# Shaping a minibinder for an SMI1/KNR4 family protein

The target is a bacterial SMI1/KNR4 family protein.

Target sequence: MEAWQPITVDELEALVADQLPGCSPAQQAAFARYRVPFYSVPFQRSFGLEQALVVAELPSGLLYYEDVEDGFEVGVLDADGILHDHGCNQLELTYALSRAGF

Starting binder sequence: SRQRRREMAADLRAKEAFVRRLDSKLVDLHAREAELAREVAAAERRAGSASDREELARLRQQLANVQRRIQRYTLYRGQLKEEIAELRRQLAQ

Modelled complex:
């Protein structure tokens, strides 16, 4: 029986490629400017420590993917390098970029 | 200790709340899956032009994405239920 596995970088790259056409031209340009090779950071839920993948380093914070509830969010690392879960809004990429001011 | 037991009880409550949230999301995802399956079937009946084929491919990808989300939510929920059962066992001792 298959156990839970975090989303892979390759899977997330495919997801981002699928969602980018739904972003405005300005949002696509912003993502292209700030995107990074995807990397993992510690992600603190109320009940445990997990991982999240960062896809872009925006002026307002890290754009990351929360792969349990399948949404993009923007957050800032605390002093220990940890992202904190404040509840998932299940944002598609365009909405996360819009909330970040693009 | 008494402090540790309070912490385990809080963890249990948080995990139980998250399972309830996942259950609600799964209901919504199954409804979306059914809707997309109908859209794919309709698009398959229309597929004639290059534009029609591109739309069909897009809808099929959306359906596959929803199906993968359902699979992933179900696996994570299962993991949480195992952790809940363990916490309940420890708190009963």

Every structure and effect described here is predicted, and none comes from measurement.

## The two contact helices

What happens if we mutate binder Tyr73 to Ile, on helix 2? Predicted binding is stronger, and this variant becomes the incumbent, the best design so far and the base for the next round. Tyrosine lay against target Val68 and Glu69 and hydrogen-bonded to the latter's backbone, while isoleucine only grazes Val68 and Gln90. These thinner contacts do not explain the gain.

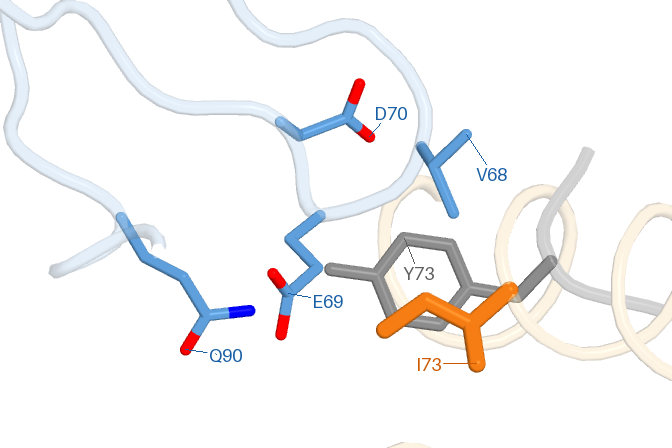
Binder Tyr73 to Ile near target Val68, Glu69 and Gln90, with the old side chain gray, the new one orange and target residues blue. Throughout, dashed lines are the polar contacts of just the one model drawn; only those that persist from model to model count as bonds in the text.

How about Arg68 to Lys with Tyr76 to Ile, on the same helix? Predicted affinity falls sharply, so the incumbent stays. Arg68 formed a salt bridge with target Asp70, and Tyr76 nestled among target Trp4, Phe47 and Val68 while hydrogen-bonding to Glu50. Losing that ring is a plausible cause, but the variant cannot be placed reliably on the target.

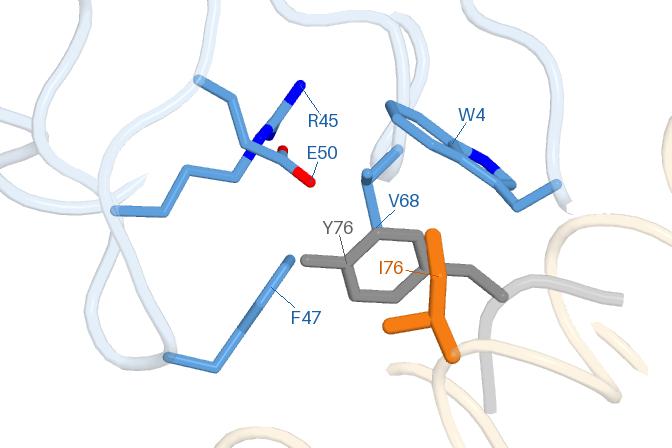
Binder Tyr76 to Ile among target Trp4, Phe47, Glu50 and Val68.

Does Lys25 to Asn, on helix 1, make a difference? Predicted binding is about the same, and lysine is kept. Its salt bridge with target Glu69 gives way to a hydrogen bond with that residue's backbone and contact with Gln90, perhaps an even trade.

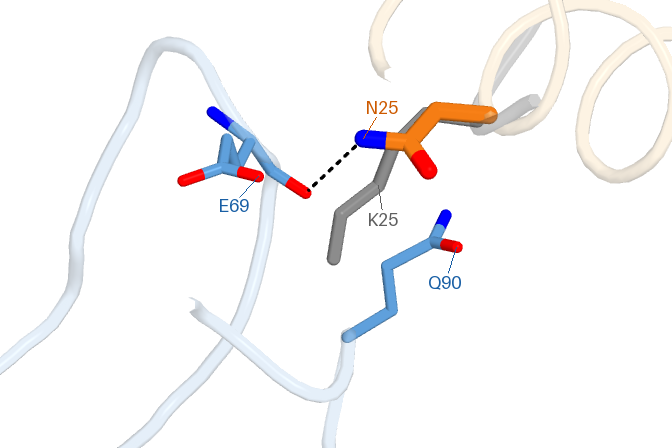
Binder Lys25 to Asn near target Glu69 and Gln90, with the old binder laid onto the new pose.

What do Gln71 to Arg and Gln79 to Lys do together on helix 2? Predicted affinity rises, and both join the incumbent. Position 71 has no lasting target contact before or after. Gln79 only brushed target Trp4, whereas lysine rests against it and forms a salt bridge with Glu50. Added positive charge may suit this acidic target, though neither mutation is tested alone.

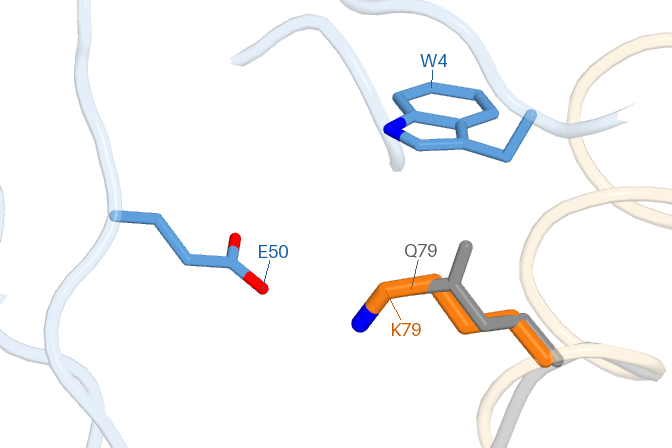
Binder Gln79 to Lys beside target Trp4 and Glu50.

## Around the target's Trp4 and Phe47

What follows from Asp11 to Gln, on the binder's first helix? The predicted effect is roughly neutral, and the incumbent stands. Either side chain merely skims target Phe47, which suggests that this position contributes little.

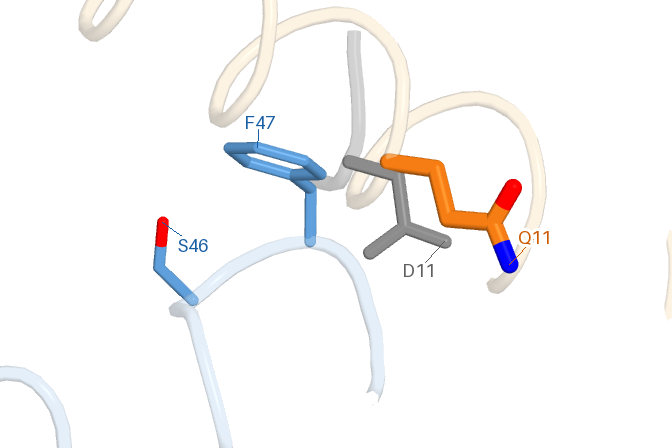
Binder Asp11 to Gln near target Ser46 and Phe47.

Suppose we pair Arg21 to Lys on helix 1 with Leu75 to Met on helix 2? By the model, this design is less likely to bind, and it is dropped. Lysine keeps the salt bridge to target Glu69 but lacks arginine's hydrogen bond to the Cys88 backbone. Methionine, like leucine, lies against target Glu2 and Trp4. The missing bond may matter, though either mutation could be responsible.

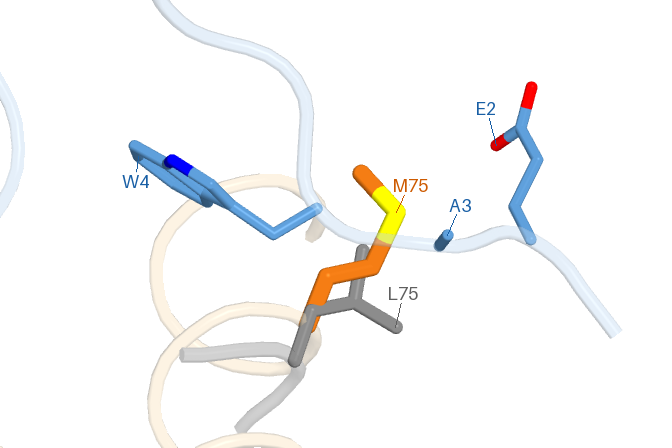
Binder Leu75 to Met beside target Glu2, Ala3 and Trp4.

And Asp11 to Asn with Leu75 to Asn? Predicted binding is weaker, so neither is kept. Asn11 settles against target Phe47, and Asn75 adds a hydrogen bond to the backbone of target Glu2 while still touching Trp4. Binder Arg72, however, loses contact with Trp4. A polar amide may be a poorer neighbor for that ring than leucine.

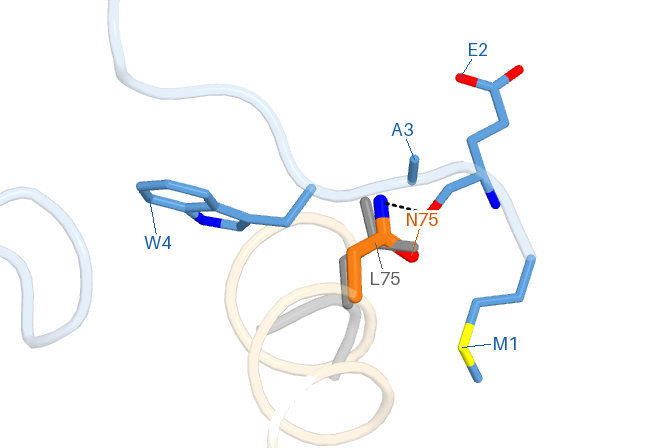
Binder Leu75 to Asn beside target Met1, Glu2 and Trp4.

Where do Arg68 to Gly and Tyr76 to Gln take us? The predicted effect is strongly negative, and the incumbent holds. No dependable bound arrangement emerges. Arg68 has no stable target partner in this incumbent, so suspicion falls on losing tyrosine's fit against target Trp4 and Phe47, although glycine could also loosen the helix.

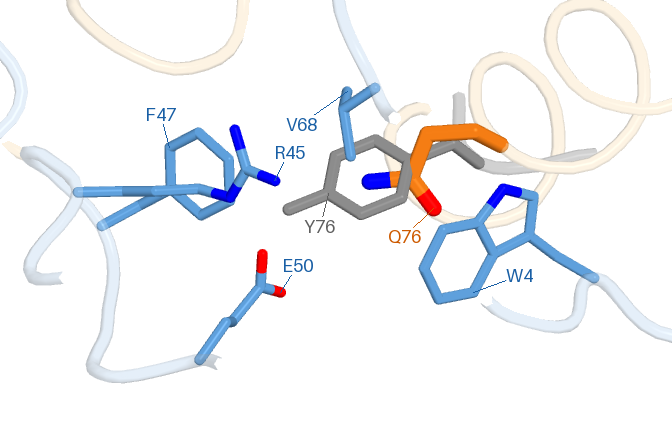
Binder Tyr76 to Gln among target Trp4, Phe47, Glu50 and Val68.

## Along the target's Val68 and Glu69 loop

How does the binder respond to Leu22 to Phe, on helix 1? Predicted affinity drops steeply, and leucine stays. Leucine touched target Val68, and phenylalanine reaches Glu69 as well, but binder Phe18 loses its own contact with Val68. The rigid ring may crowd its neighbors.

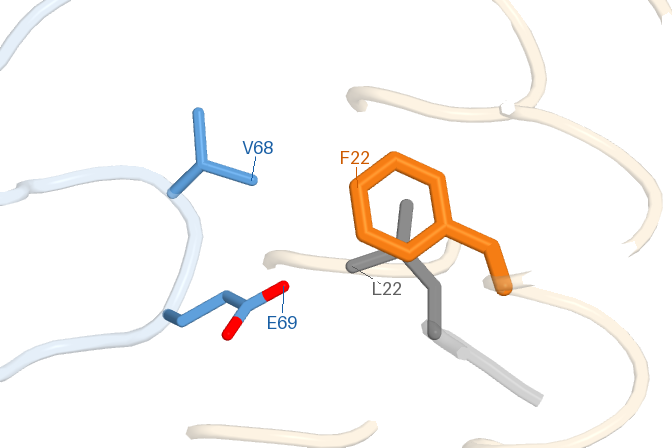
Binder Leu22 to Phe against target Val68 and Glu69.

What about Leu22 to Arg? Predicted binding hardly changes, leaving the incumbent in place. Arginine hydrogen-bonds to the backbone of target Val68 and forms a salt bridge with Glu69, while binder Ala14 parts from target Ser46 and Phe47. A flexible chain seems easier to accommodate than a ring, with gains and losses perhaps cancelling.

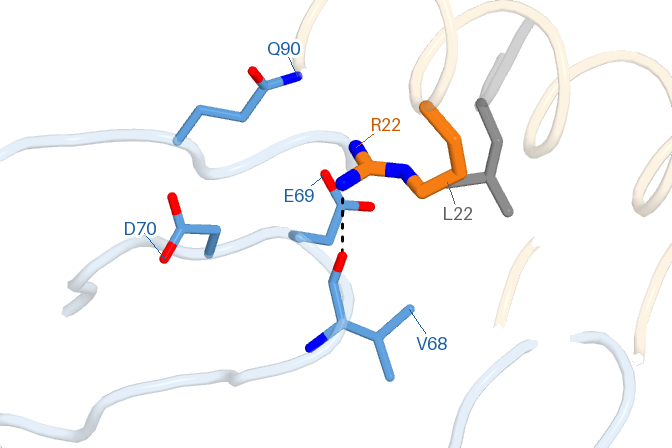
Binder Leu22 to Arg near target Val68, Glu69 and Asp70.

What if Leu22 to Asn comes with Tyr76 to Leu? The model makes binding much less likely, and the pair is discarded. Asn22 scarcely reaches target Val68. Leu76 still meets target Trp4 and Val68 but gives up Phe47 and the Glu50 hydrogen bond. Hydrophobicity alone may not suffice at position 76, though this round cannot separate the mutations.

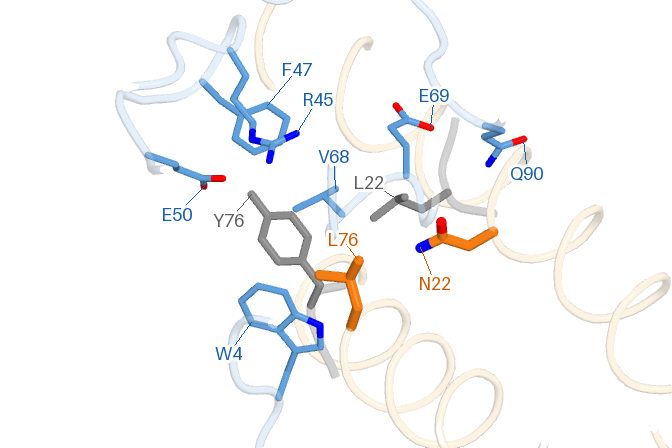
Binder Tyr76 to Leu and Leu22 to Asn, with target Trp4, Phe47, Glu50, Val68 and Gln90.

Does adding a hydroxyl through Phe18 to Tyr, on helix 1, matter? Predicted affinity stays about level, and phenylalanine remains. Both rings lean on target Phe47. Tyrosine exchanges packing against target Val68 and Glu69 for hydrogen bonds to Arg45 and Glu69, which may only repay that loss and the cost of shedding water.

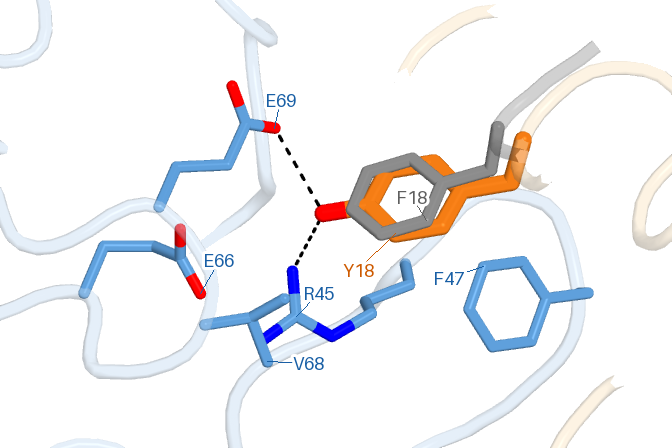
Binder Phe18 to Tyr among target Arg45, Phe47, Val68 and Glu69.

## The face of helix 2

What comes of Leu22 to Ser with Arg72 to Met? Predicted binding weakens, and neither is carried forward. Serine loses touch with target Val68. Arg72 lay against target Trp4 and Ile7, hydrogen-bonded to the Gln5 backbone and formed a salt bridge with Asp67. Methionine touches Ile7 and Asp67 but supplies neither polar link. Losses at either position could contribute.

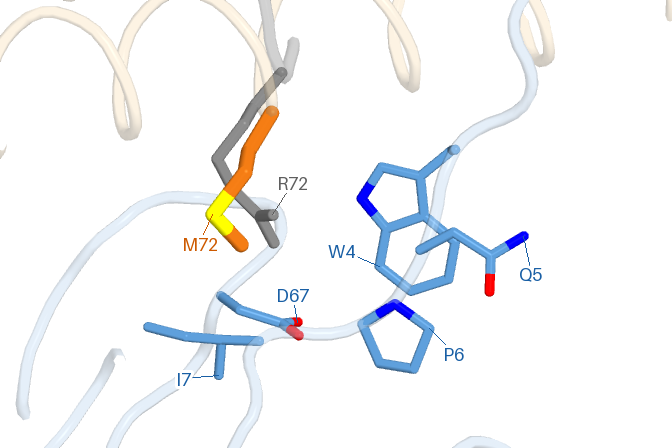
Binder Arg72 to Met near target Trp4, Gln5, Ile7 and Asp67.

And Arg72 to Leu on its own? Predicted affinity falls a long way, so arginine stays. The model finds no convincing placement for this variant. Leucine can neither pair with the charge of target Asp67 nor donate a side-chain hydrogen bond to Gln5, suggesting that this site needs arginine's reach and polar tip.

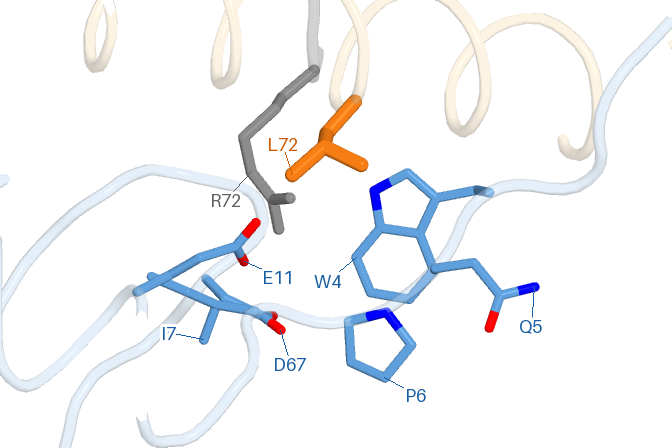
Binder Arg72 to Leu near target Trp4, Gln5, Ile7 and Asp67.

Further along the helix, what does Leu80 to Tyr do? Predicted binding is far weaker, and the incumbent is unchanged. Leucine rested on target Phe47. The larger, more polar tyrosine may not fit there, but no trustworthy complex is available to confirm that.

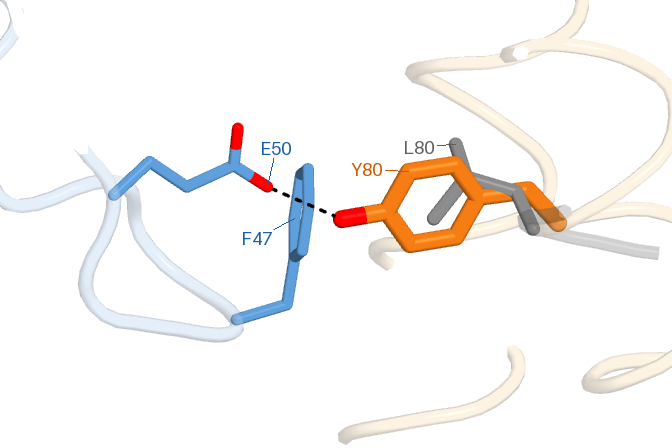
Binder Leu80 to Tyr beside target Phe47 and Glu50.

## From the target's Gln90 across to Trp4

What happens with Leu29 to Asn, on the binder's first helix? Predicted affinity rises greatly, giving a new incumbent. Leucine had no persistent target contact, whereas asparagine hydrogen-bonds to target Gln90. Binder Arg21 also gains a salt bridge with target Asp85, although it nears the like-charged Arg45. The new polar links may outweigh losses elsewhere, including binder Lys79's salt bridge to target Glu50.

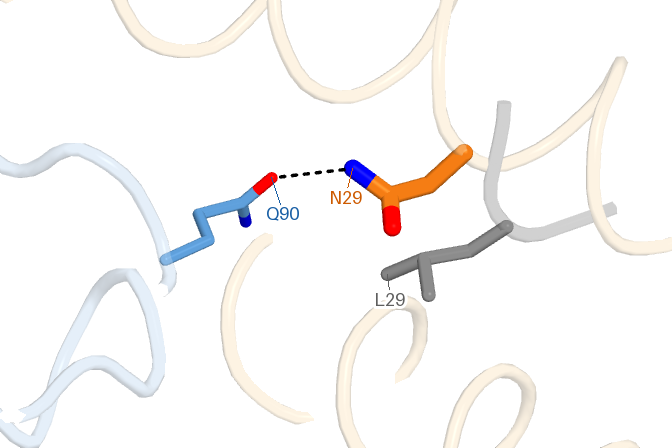
Binder Leu29 to Asn beside target Gln90.

How do Arg21 to His and Tyr76 to Trp fare together? The predicted effect is large and negative, so both are set aside. Histidine hydrogen-bonds to target Glu69 but lacks arginine's salt bridges to Glu69 and Asp85. Tryptophan keeps tyrosine's packing partners and adds target Arg45, yet loses the Glu50 hydrogen bond. Extra bulk apparently does not make up for these polar losses, whichever matters more.

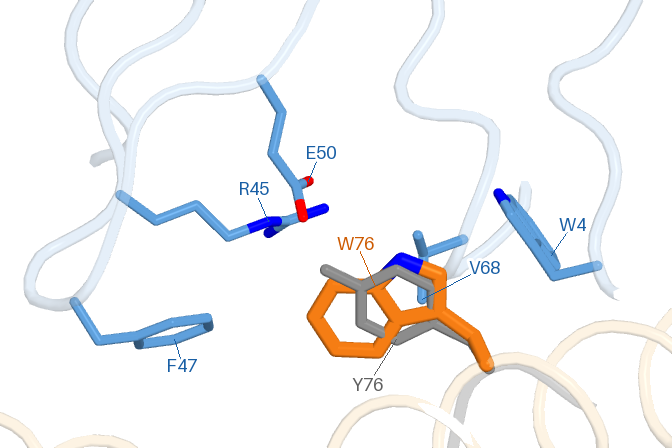
Binder Tyr76 to Trp among target Trp4, Arg45, Phe47, Glu50 and Val68.

## The whole interface

The best design overall carries Tyr73 to Ile, Gln71 to Arg, Gln79 to Lys and Leu29 to Asn. Its predicted binding is far stronger than the starting binder's, and its interface is modelled with confidence.

Final sequence: SRQRRREMAADLRAKEAFVRRLDSKLVDNHAREAELAREVAAAERRAGSASDREELARLRQQLANVQRRIRRITLYRGKLKEEIAELRRQLAQ

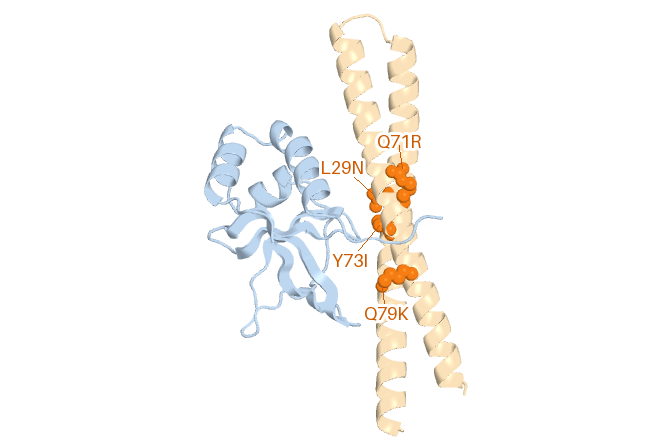
The final complex, with the target pale blue, the binder pale orange and side chains that differ from the start as orange spheres.

So what does this target want from a binder? On helix 2, the predictions favor Arg72 reaching target Asp67 and the Gln5 backbone, and an aliphatic Leu80 against target Phe47. They also appear to favor Tyr76, which combines aromatic packing with a hydrogen bond to target Glu50. Every variant replacing it fares far worse, though each carries a second mutation. Isoleucine is preferred over tyrosine at 73, Arg71 and Lys79 help as a pair, and Leu75 lies against target Trp4.

On helix 1, the predictions favor a small, polar Asn29 facing target Gln90. The best design also keeps an aromatic ring at 18 against target Phe47, and Arg21 paired with target Glu69 and Asp85. Binder positions 11 and 25 tolerate the single mutations tried, and 22 accepts leucine or arginine.

The predictions argue against phenylalanine at 22, tyrosine at 80 and leucine at 72, and they suggest caution in giving up the polar links of Arg21 or Tyr76.